# Side-chain swaps in a minibinder against a DUF1499 domain-containing protein

A tryptophan in a hydrophobic loop is the landmark of this site on a DUF1499 domain-containing protein from the Bacteroidota/Chlorobiota group. The starting minibinder, 67 residues long, lays its sheet against that loop and pairs its first strand with the backbone of a second loop.

Target sequence: MANILKFVALFLFVLFTQSCNNYIEPIESDLKKSVNPIPPCPESPNCFRITQYFQTDSSTIFEALKKSVSQTGSKETSVEIESHIITIQAIYRIPVFGWLDDVIIKIESDPSYSGRSIVYLKSSSREGYFDLGVNKRRINRILKKAHKELN

Starting binder: MTLEEAYEYAKKEAEKLEEKYELVGAYIVPLEDGSIVIVQNFSNDDEDYISVFIFDKDGNLIAAIES

This is the structural model for those sequences.
Amino acid sequence: MANILKFVALFLFVLFTQSCNNYIEPIESDLKKSVNPIPPCPESPNCFRITQYFQTDSSTIFEALKKSVSQTGSKETSVEIESHIITIQAIYRIPVFGWLDDVIIKIESDPSYSGRSIVYLKSSSREGYFDLGVNKRRINRILKKAHKELN
Amino acid sequence: MTLEEAYEYAKKEAEKLEEKYELVGAYIVPLEDGSIVIVQNFSNDDEDYISVFIFDKDGNLIAAIES
């Protein structure tokens, strides 16, 4: 009984460190499939990262997401295109202490399905520990507005 | 004050305002001297509302600023 429990605990710990570990990258399986190019969230709970699929081409979803980001109160937005990936970066500023939240969105065409795009999104705070769900709600709001723009 | 206690304080303060405002920014920042700073930015169609609460290392509220 105790030895089995120790084995299970060690196994779960290894799985947790492997799946939640930002410094160990899966190599071959990620290289054979679409790899999320946005780094994982750190351990602090003031970060939200998600992948979404859109049944539309990448230029169409890019325009919708760019508009959605500006409509959610971003102060600065930049766009970069490199290696078939469109990157939107946006900064959200809280005025009291000049603390910043970052949104990064990366968009690519899905190589497996014509007319489908893969969208990677992350919203994170540069300072603090708890964000009371603000980063997750921001991403959800960006996605909701983008869906409205596509319809 | 622990981070968990600061979270609960901030959550309760935000819940007082959630019928009128959306919480659009939030920071709970532990400082090296053991104090904690809580900043919350609320917004609606008409206005923004910002609150700042600072607790010292002993858990005493030493600043409360609202605008």

All structures and binding changes here are model predictions, not experimental observations. Each variant is built on, and compared with, the best design so far, called the template. Swaps are always in the binder, and residues numbered 92 or above belong to the target.

## 1. Y27F+V29L

When Y27F+V29L is introduced into the template, predicted binding declines sharply. In the template, Y27 packs against target I94, W99 and E127 and hydrogen-bonds to D101, while V29 touches W99 and G128. The variant has no reliable pose. Phenylalanine lacks the hydroxyl and leucine needs more room, so either swap could be responsible.

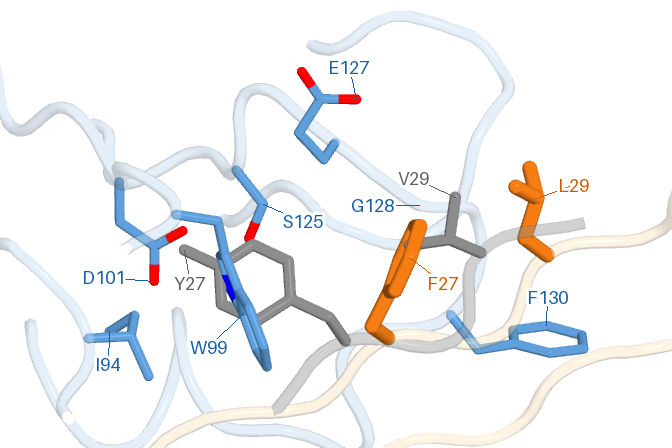
Y27F+V29L with target I94, W99, D101, E127 and G128; in close-ups, old side chains are gray, new ones orange and target residues blue. In every panel, a dashed line is a polar contact in that particular model; the discussion ignores those that don't recur across predictions.

## 2. G25K+I50F

The G25K+I50F variant is predicted to bind far less avidly than the template. G25 only grazes target I94 and V134, and I50 rests on P95 and V96. The model cannot place the variant confidently, leaving open whether the charged lysine or the bulky ring is the obstacle.

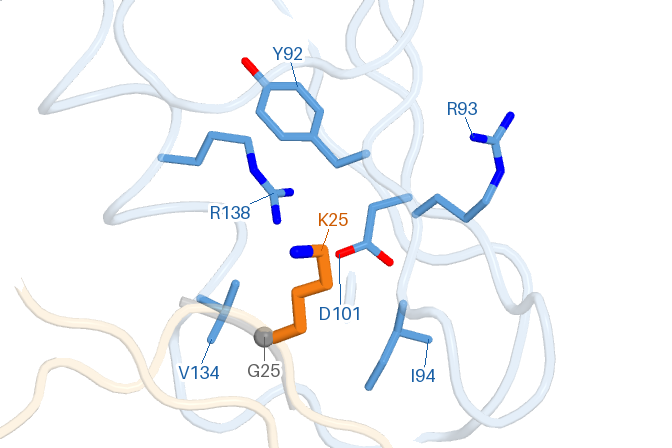
G25K with target Y92, I94, D101 and V134.

## 3. N41L+I62V

The predicted effect of N41L+I62V on binding is about neutral, and the template stays. Leucine meets target I94 as asparagine did, position 62 has no steady target contact, and I50 slips off P95. Hydrophobicity alone seems to add little at position 41.

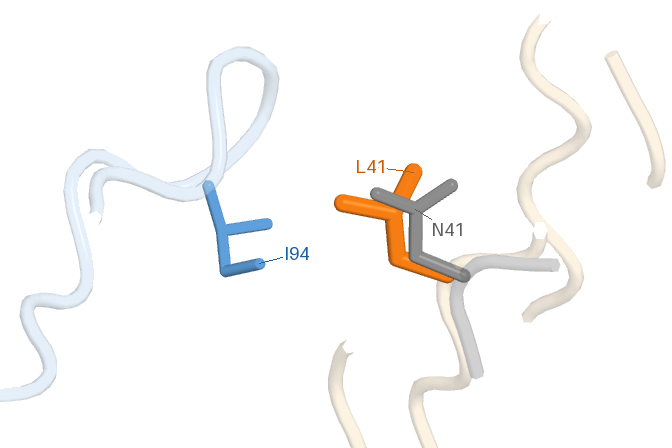
N41L beside target I94.

## 4. L23G+V29I

The model suggests that L23G+V29I greatly weakens binding, and it finds no dependable pose. Glycine removes the side chain that covers target L132 and V134 and may loosen the first strand. Isoleucine adds bulk near W99 and G128, but the two effects cannot be separated.

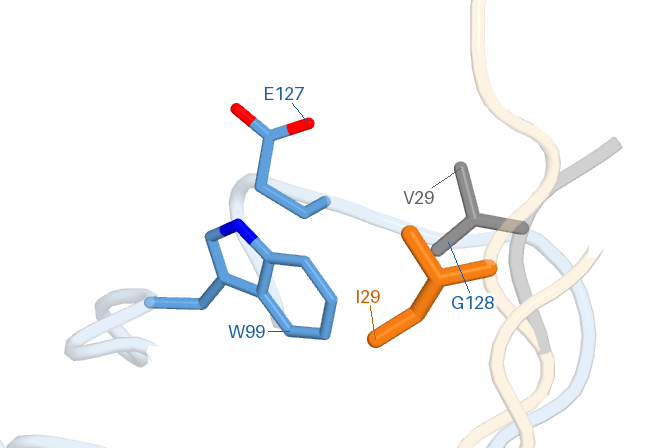
V29I with target W99, E127 and G128.

## 5. L3V+Q40P

Relative to the template, L3V+Q40P is predicted to disfavor complex formation strongly. L3, in the binder's helix, normally packs against target Y129, and Q40 against L132; the variant's placement is uncertain. Valine has less reach, and proline lacks the backbone NH that a strand uses for pairing, so both are plausible causes.

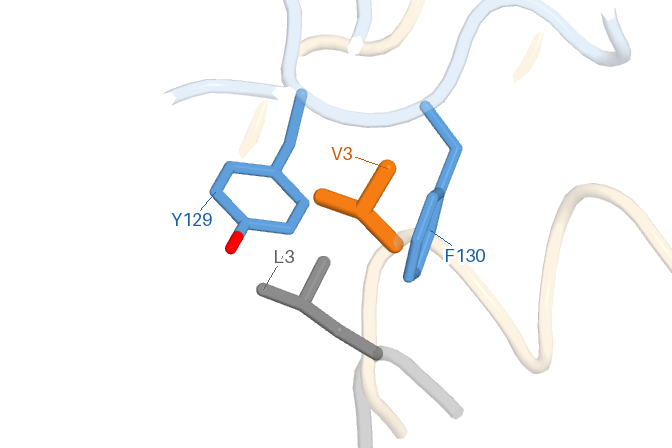
L3V with target Y129 and F130, the variant laid onto the earlier design's pose.

## 6. L3F+A26G

With L3F+A26G in the template, computed binding falls steeply. A ring replaces the leucine against target Y129, and the first strand loses the methyl that fits against D131 and L132. No trustworthy pose emerges to show which matters more.

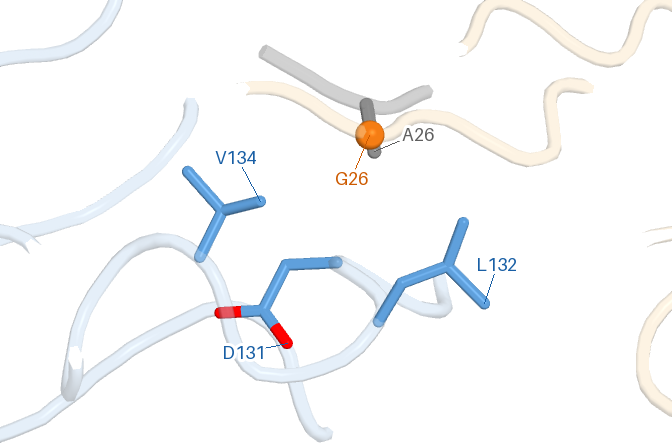
A26G with target D131, L132 and V134.

## 7. L3F

The L3F variant is expected to bind much less avidly than the template, again without a reliable pose. This swap alone is therefore enough for a large loss, and the preceding result says little about A26G. Phenylalanine may fit poorly beside target Y129 or disturb the seating of the binder's helix.

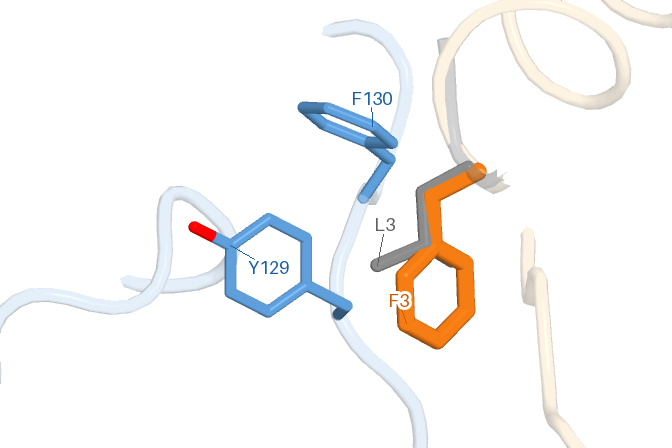
L3F with target Y129 and F130.

## 8. N41Y

For N41Y, the prediction is favorable, and the variant becomes the template. In the second strand, tyrosine keeps asparagine's contact with target I94 and extends to P95. Aromatic faces pack well against proline rings, which may explain a gain not seen with leucine.

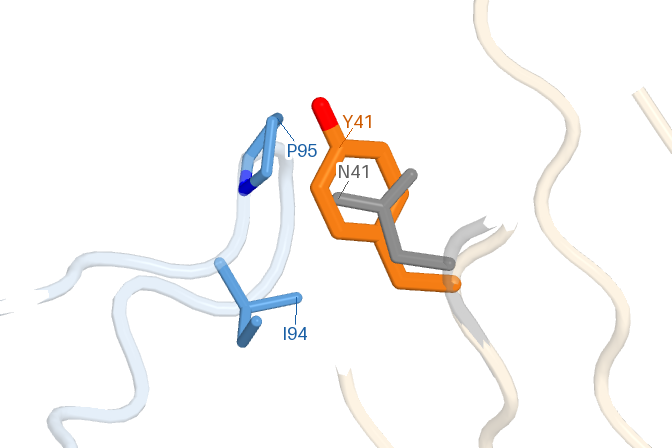
N41Y with target I94 and P95.

## 9. G25Q

By the model's estimate, G25Q strengthens binding, and it is carried forward. Where glycine merely brushed target V134, glutamine packs against Y92, I94 and D101 and hydrogen-bonds to the Y92 backbone. Y27 also gains S125, although I50 loses V96. A long, neutral amide appears to fill vacant space while finding a polar partner.

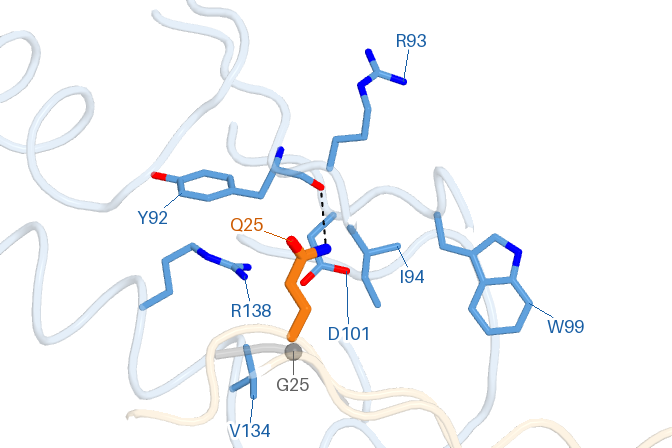
G25Q with target Y92, I94, D101 and V134.

## 10. E4N+D48E

Relative to the template, E4N+D48E seems to leave predicted complex formation unaffected, and it is not kept. Position 4 only skims target F130 before and after, and the longer acid at 48 just reaches P95. Both appear peripheral.

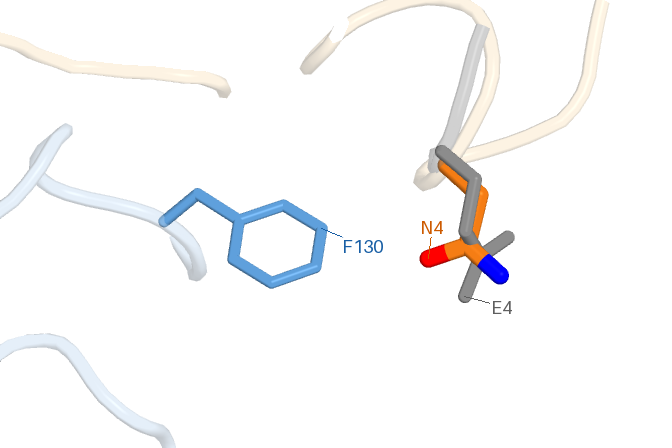
E4N near target F130.

## 11. Y41W

When Y41W is introduced, predicted binding holds steady, so tyrosine stays. Tryptophan covers the same target residues, I94 and P95, while Y27 loses its contact with S125. Either aromatic seems to serve, with no benefit from the larger one.

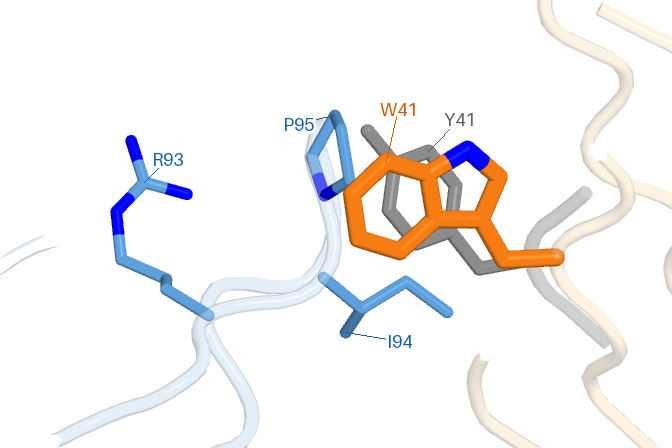
Y41W with target R93, I94 and P95.

## 12. S43K+A63L

The S43K+A63L variant is predicted to bind more avidly than the template and replaces it. Neither position, in the second and fourth strands respectively, steadily touches the target before or after. Contacts do not explain the gain, and neither swap can be credited alone.

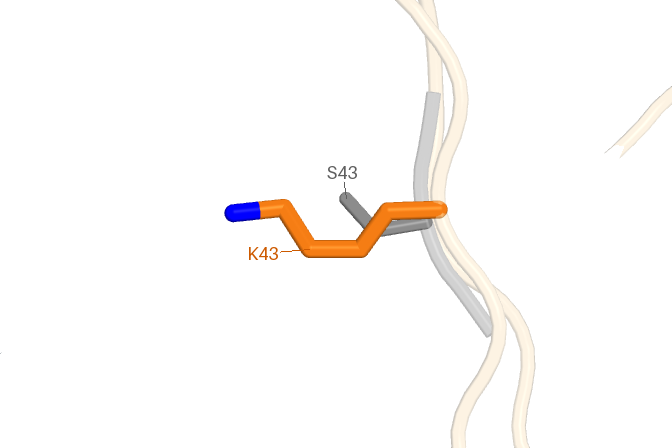
S43K, with no target residue close enough to be drawn.

## 13. V24Q+I28W

The computed effect of V24Q+I28W is strongly unfavorable. Backbone hydrogen bonds persist from position 24 to target R138 and from 28 to Y129 and F130, and 28 still packs against F130. However, L3 leaves Y129, and both A10 and L23 leave L132. New contacts, including an E18 salt bridge to R137, do not compensate. The large indole may push the helix aside, though it is not tested alone.

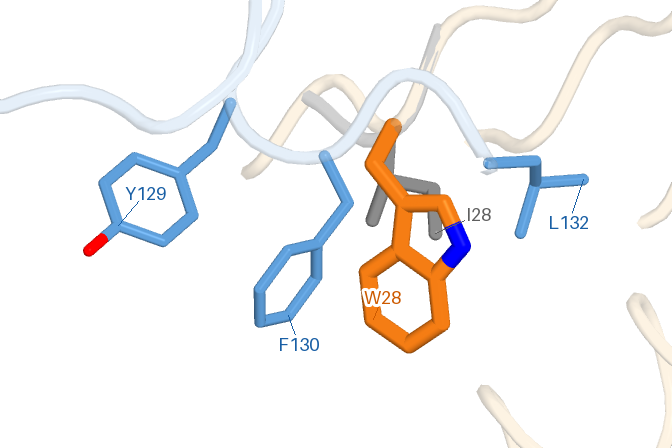
I28W with target Y129, F130 and L132.

## 14. Q25N+V29I

The model expects Q25N+V29I to weaken binding greatly. Asparagine hydrogen-bonds to target D101 but gives up glutamine's packing and its bond to the Y92 backbone, and Y27 loses S125. Isoleucine retains W99 and G128. The shortened amide is a likely cause, but every variant altering V29 has also fared badly.

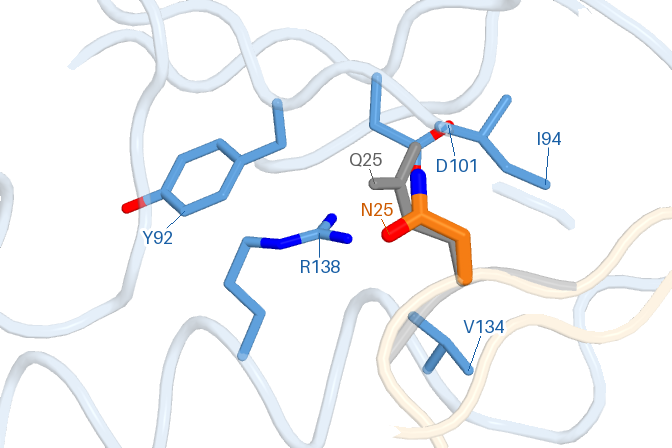
Q25N with target Y92, I94 and D101, the old binder laid onto the new pose.

## 15. Y27Q+D48E

Compared with the template, Y27Q+D48E is predicted to disfavor the complex heavily. Glutamine keeps the hydrogen bond to target D101 and contact with W99 and E127, but loses I94 and S125. Q25 shifts from packing on Y92 to bonding with W99 and D101, and A26 leaves D131. Position 48 still only grazes P95, and D48E was tolerated earlier, so the missing ring is the likelier cause.

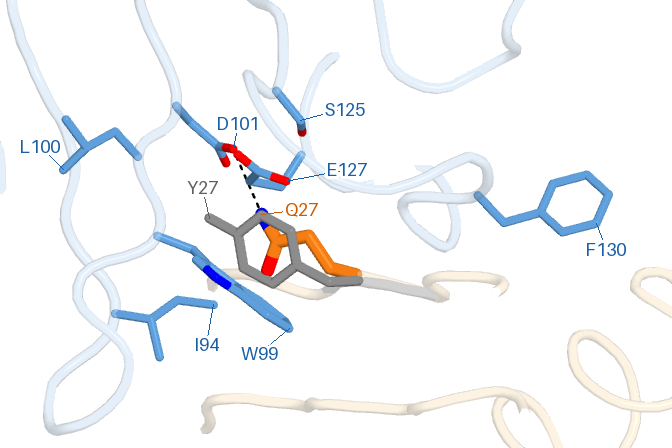
Y27Q with target I94, W99, D101, S125 and E127.

## 16. A10G

On introducing A10G, computed binding is essentially unchanged, and the template stays. Without its methyl, this helix position hardly reaches target L132, but I28 now packs there and may make up the difference.

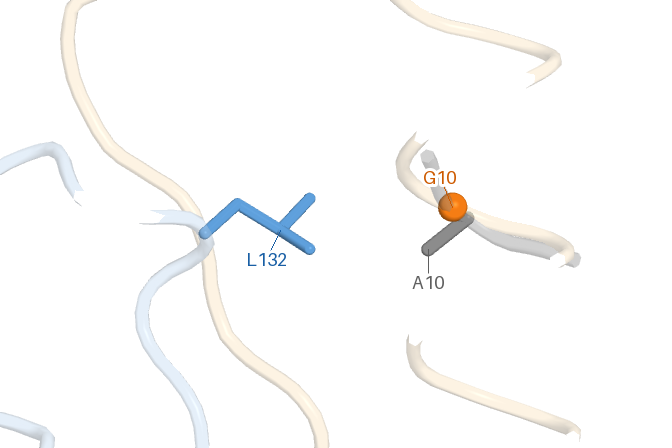
A10G beside target L132.

## 17. Y41I+V52P

The Y41I+V52P variant is expected to bind far less avidly than the template. Isoleucine holds target I94 but loses P95, and packing against D101 passes from Q25 to Y27. Proline still touches F97, as valine did, yet may distort the third strand. Either change could account for the loss.

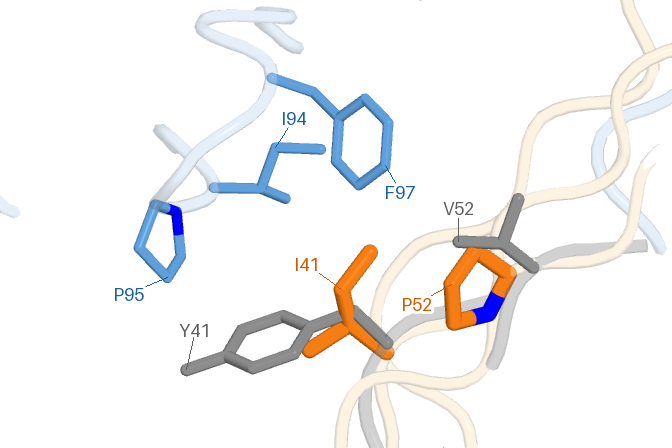
Y41I+V52P with target I94, P95 and F97.

## 18. Q40L+I50V

For Q40L+I50V, the predicted effect is favorable, and both swaps are kept. Leucine makes less contact with target L132 than glutamine did, position 50 moves from P95 to V96, and V29 gains E127. The sheet may settle better against the loops, but the contacts single out neither swap.

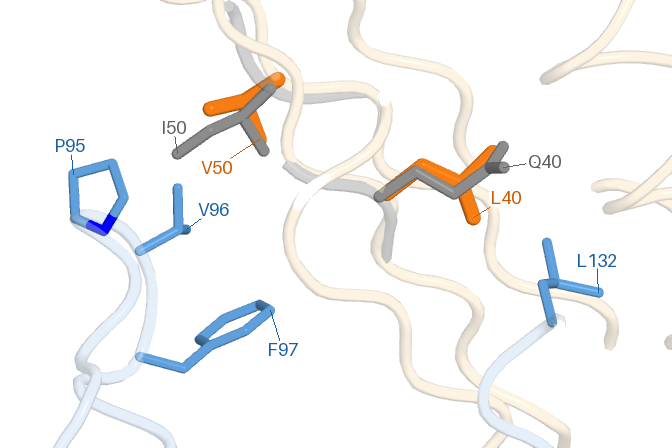
Q40L+I50V with target P95, V96, F97 and L132.

## 19. A26G+V37T

The calculation suggests that A26G+V37T weakens binding severely. Alanine's packing against target D131 and L132 gives way to glancing contacts, while position 37, already marginal, keeps only a light touch on W99. L23 gains a backbone hydrogen bond to R137, but Y27 loses S125, V29 loses E127 and V50 loses V96. Glycine may loosen the strand, although a contribution from threonine cannot be excluded.

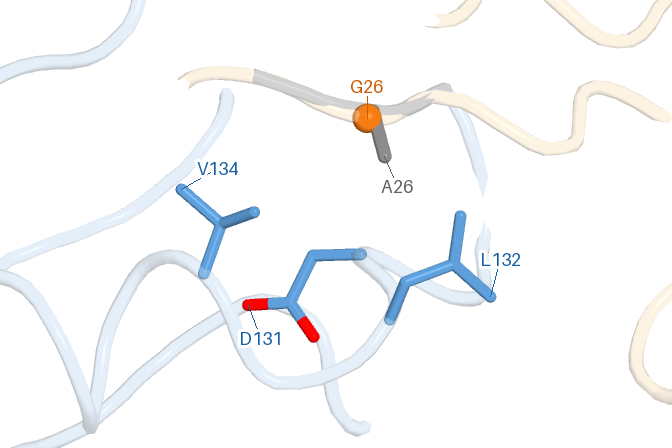
A26G with target D131, L132 and V134.

## The resulting design

The best design is variant 18, which carries G25Q+Q40L+N41Y+S43K+I50V+A63L. Its interface is modelled confidently, and it is predicted to bind far better than the starting binder.

Final binder: MTLEEAYEYAKKEAEKLEEKYELVQAYIVPLEDGSIVIVLYFKNDDEDYVSVFIFDKDGNLILAIES

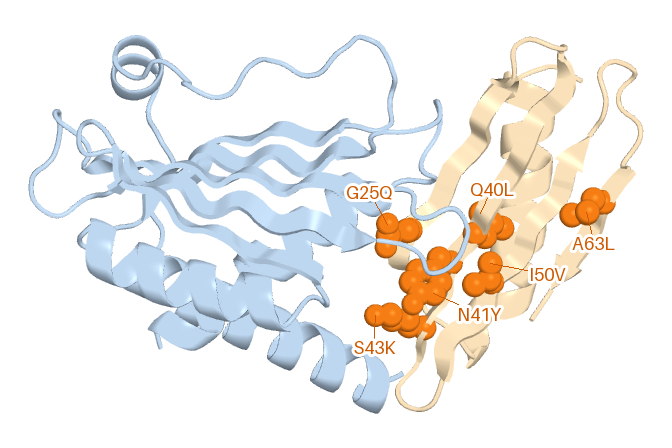
The final complex, with the target pale blue, the binder pale orange and side chains that differ from the start as orange spheres.

## What the target wants

The predictions favor a binder whose first strand carries the interface. I28 pairs with the backbone of target Y129 and F130, Y27 combines ring packing on I94 and W99 with a hydrogen bond to D101, and glutamine at 25 reaches the Y92 backbone. Compact A26 and V29 fit against the loops, L23 covers L132 and V134, and E22 forms a salt bridge with R141.

Around that strand, they favor tyrosine or tryptophan at 41 against target I94 and P95, and valines at 39, 50 and 52 against V96, F97 and W99. In the helix, L3 meets Y129, and Y7 meets F130 and L132. L40, K43 and L63 belong to improved variants, but their individual roles are unresolved.

The clearest swap to avoid is phenylalanine at 3. On evidence from paired swaps only, the predictions also disfavor glycine or proline in the contacting strands, extra bulk at 28 or 29, lysine or asparagine at 25, and replacement of the tyrosine at 27.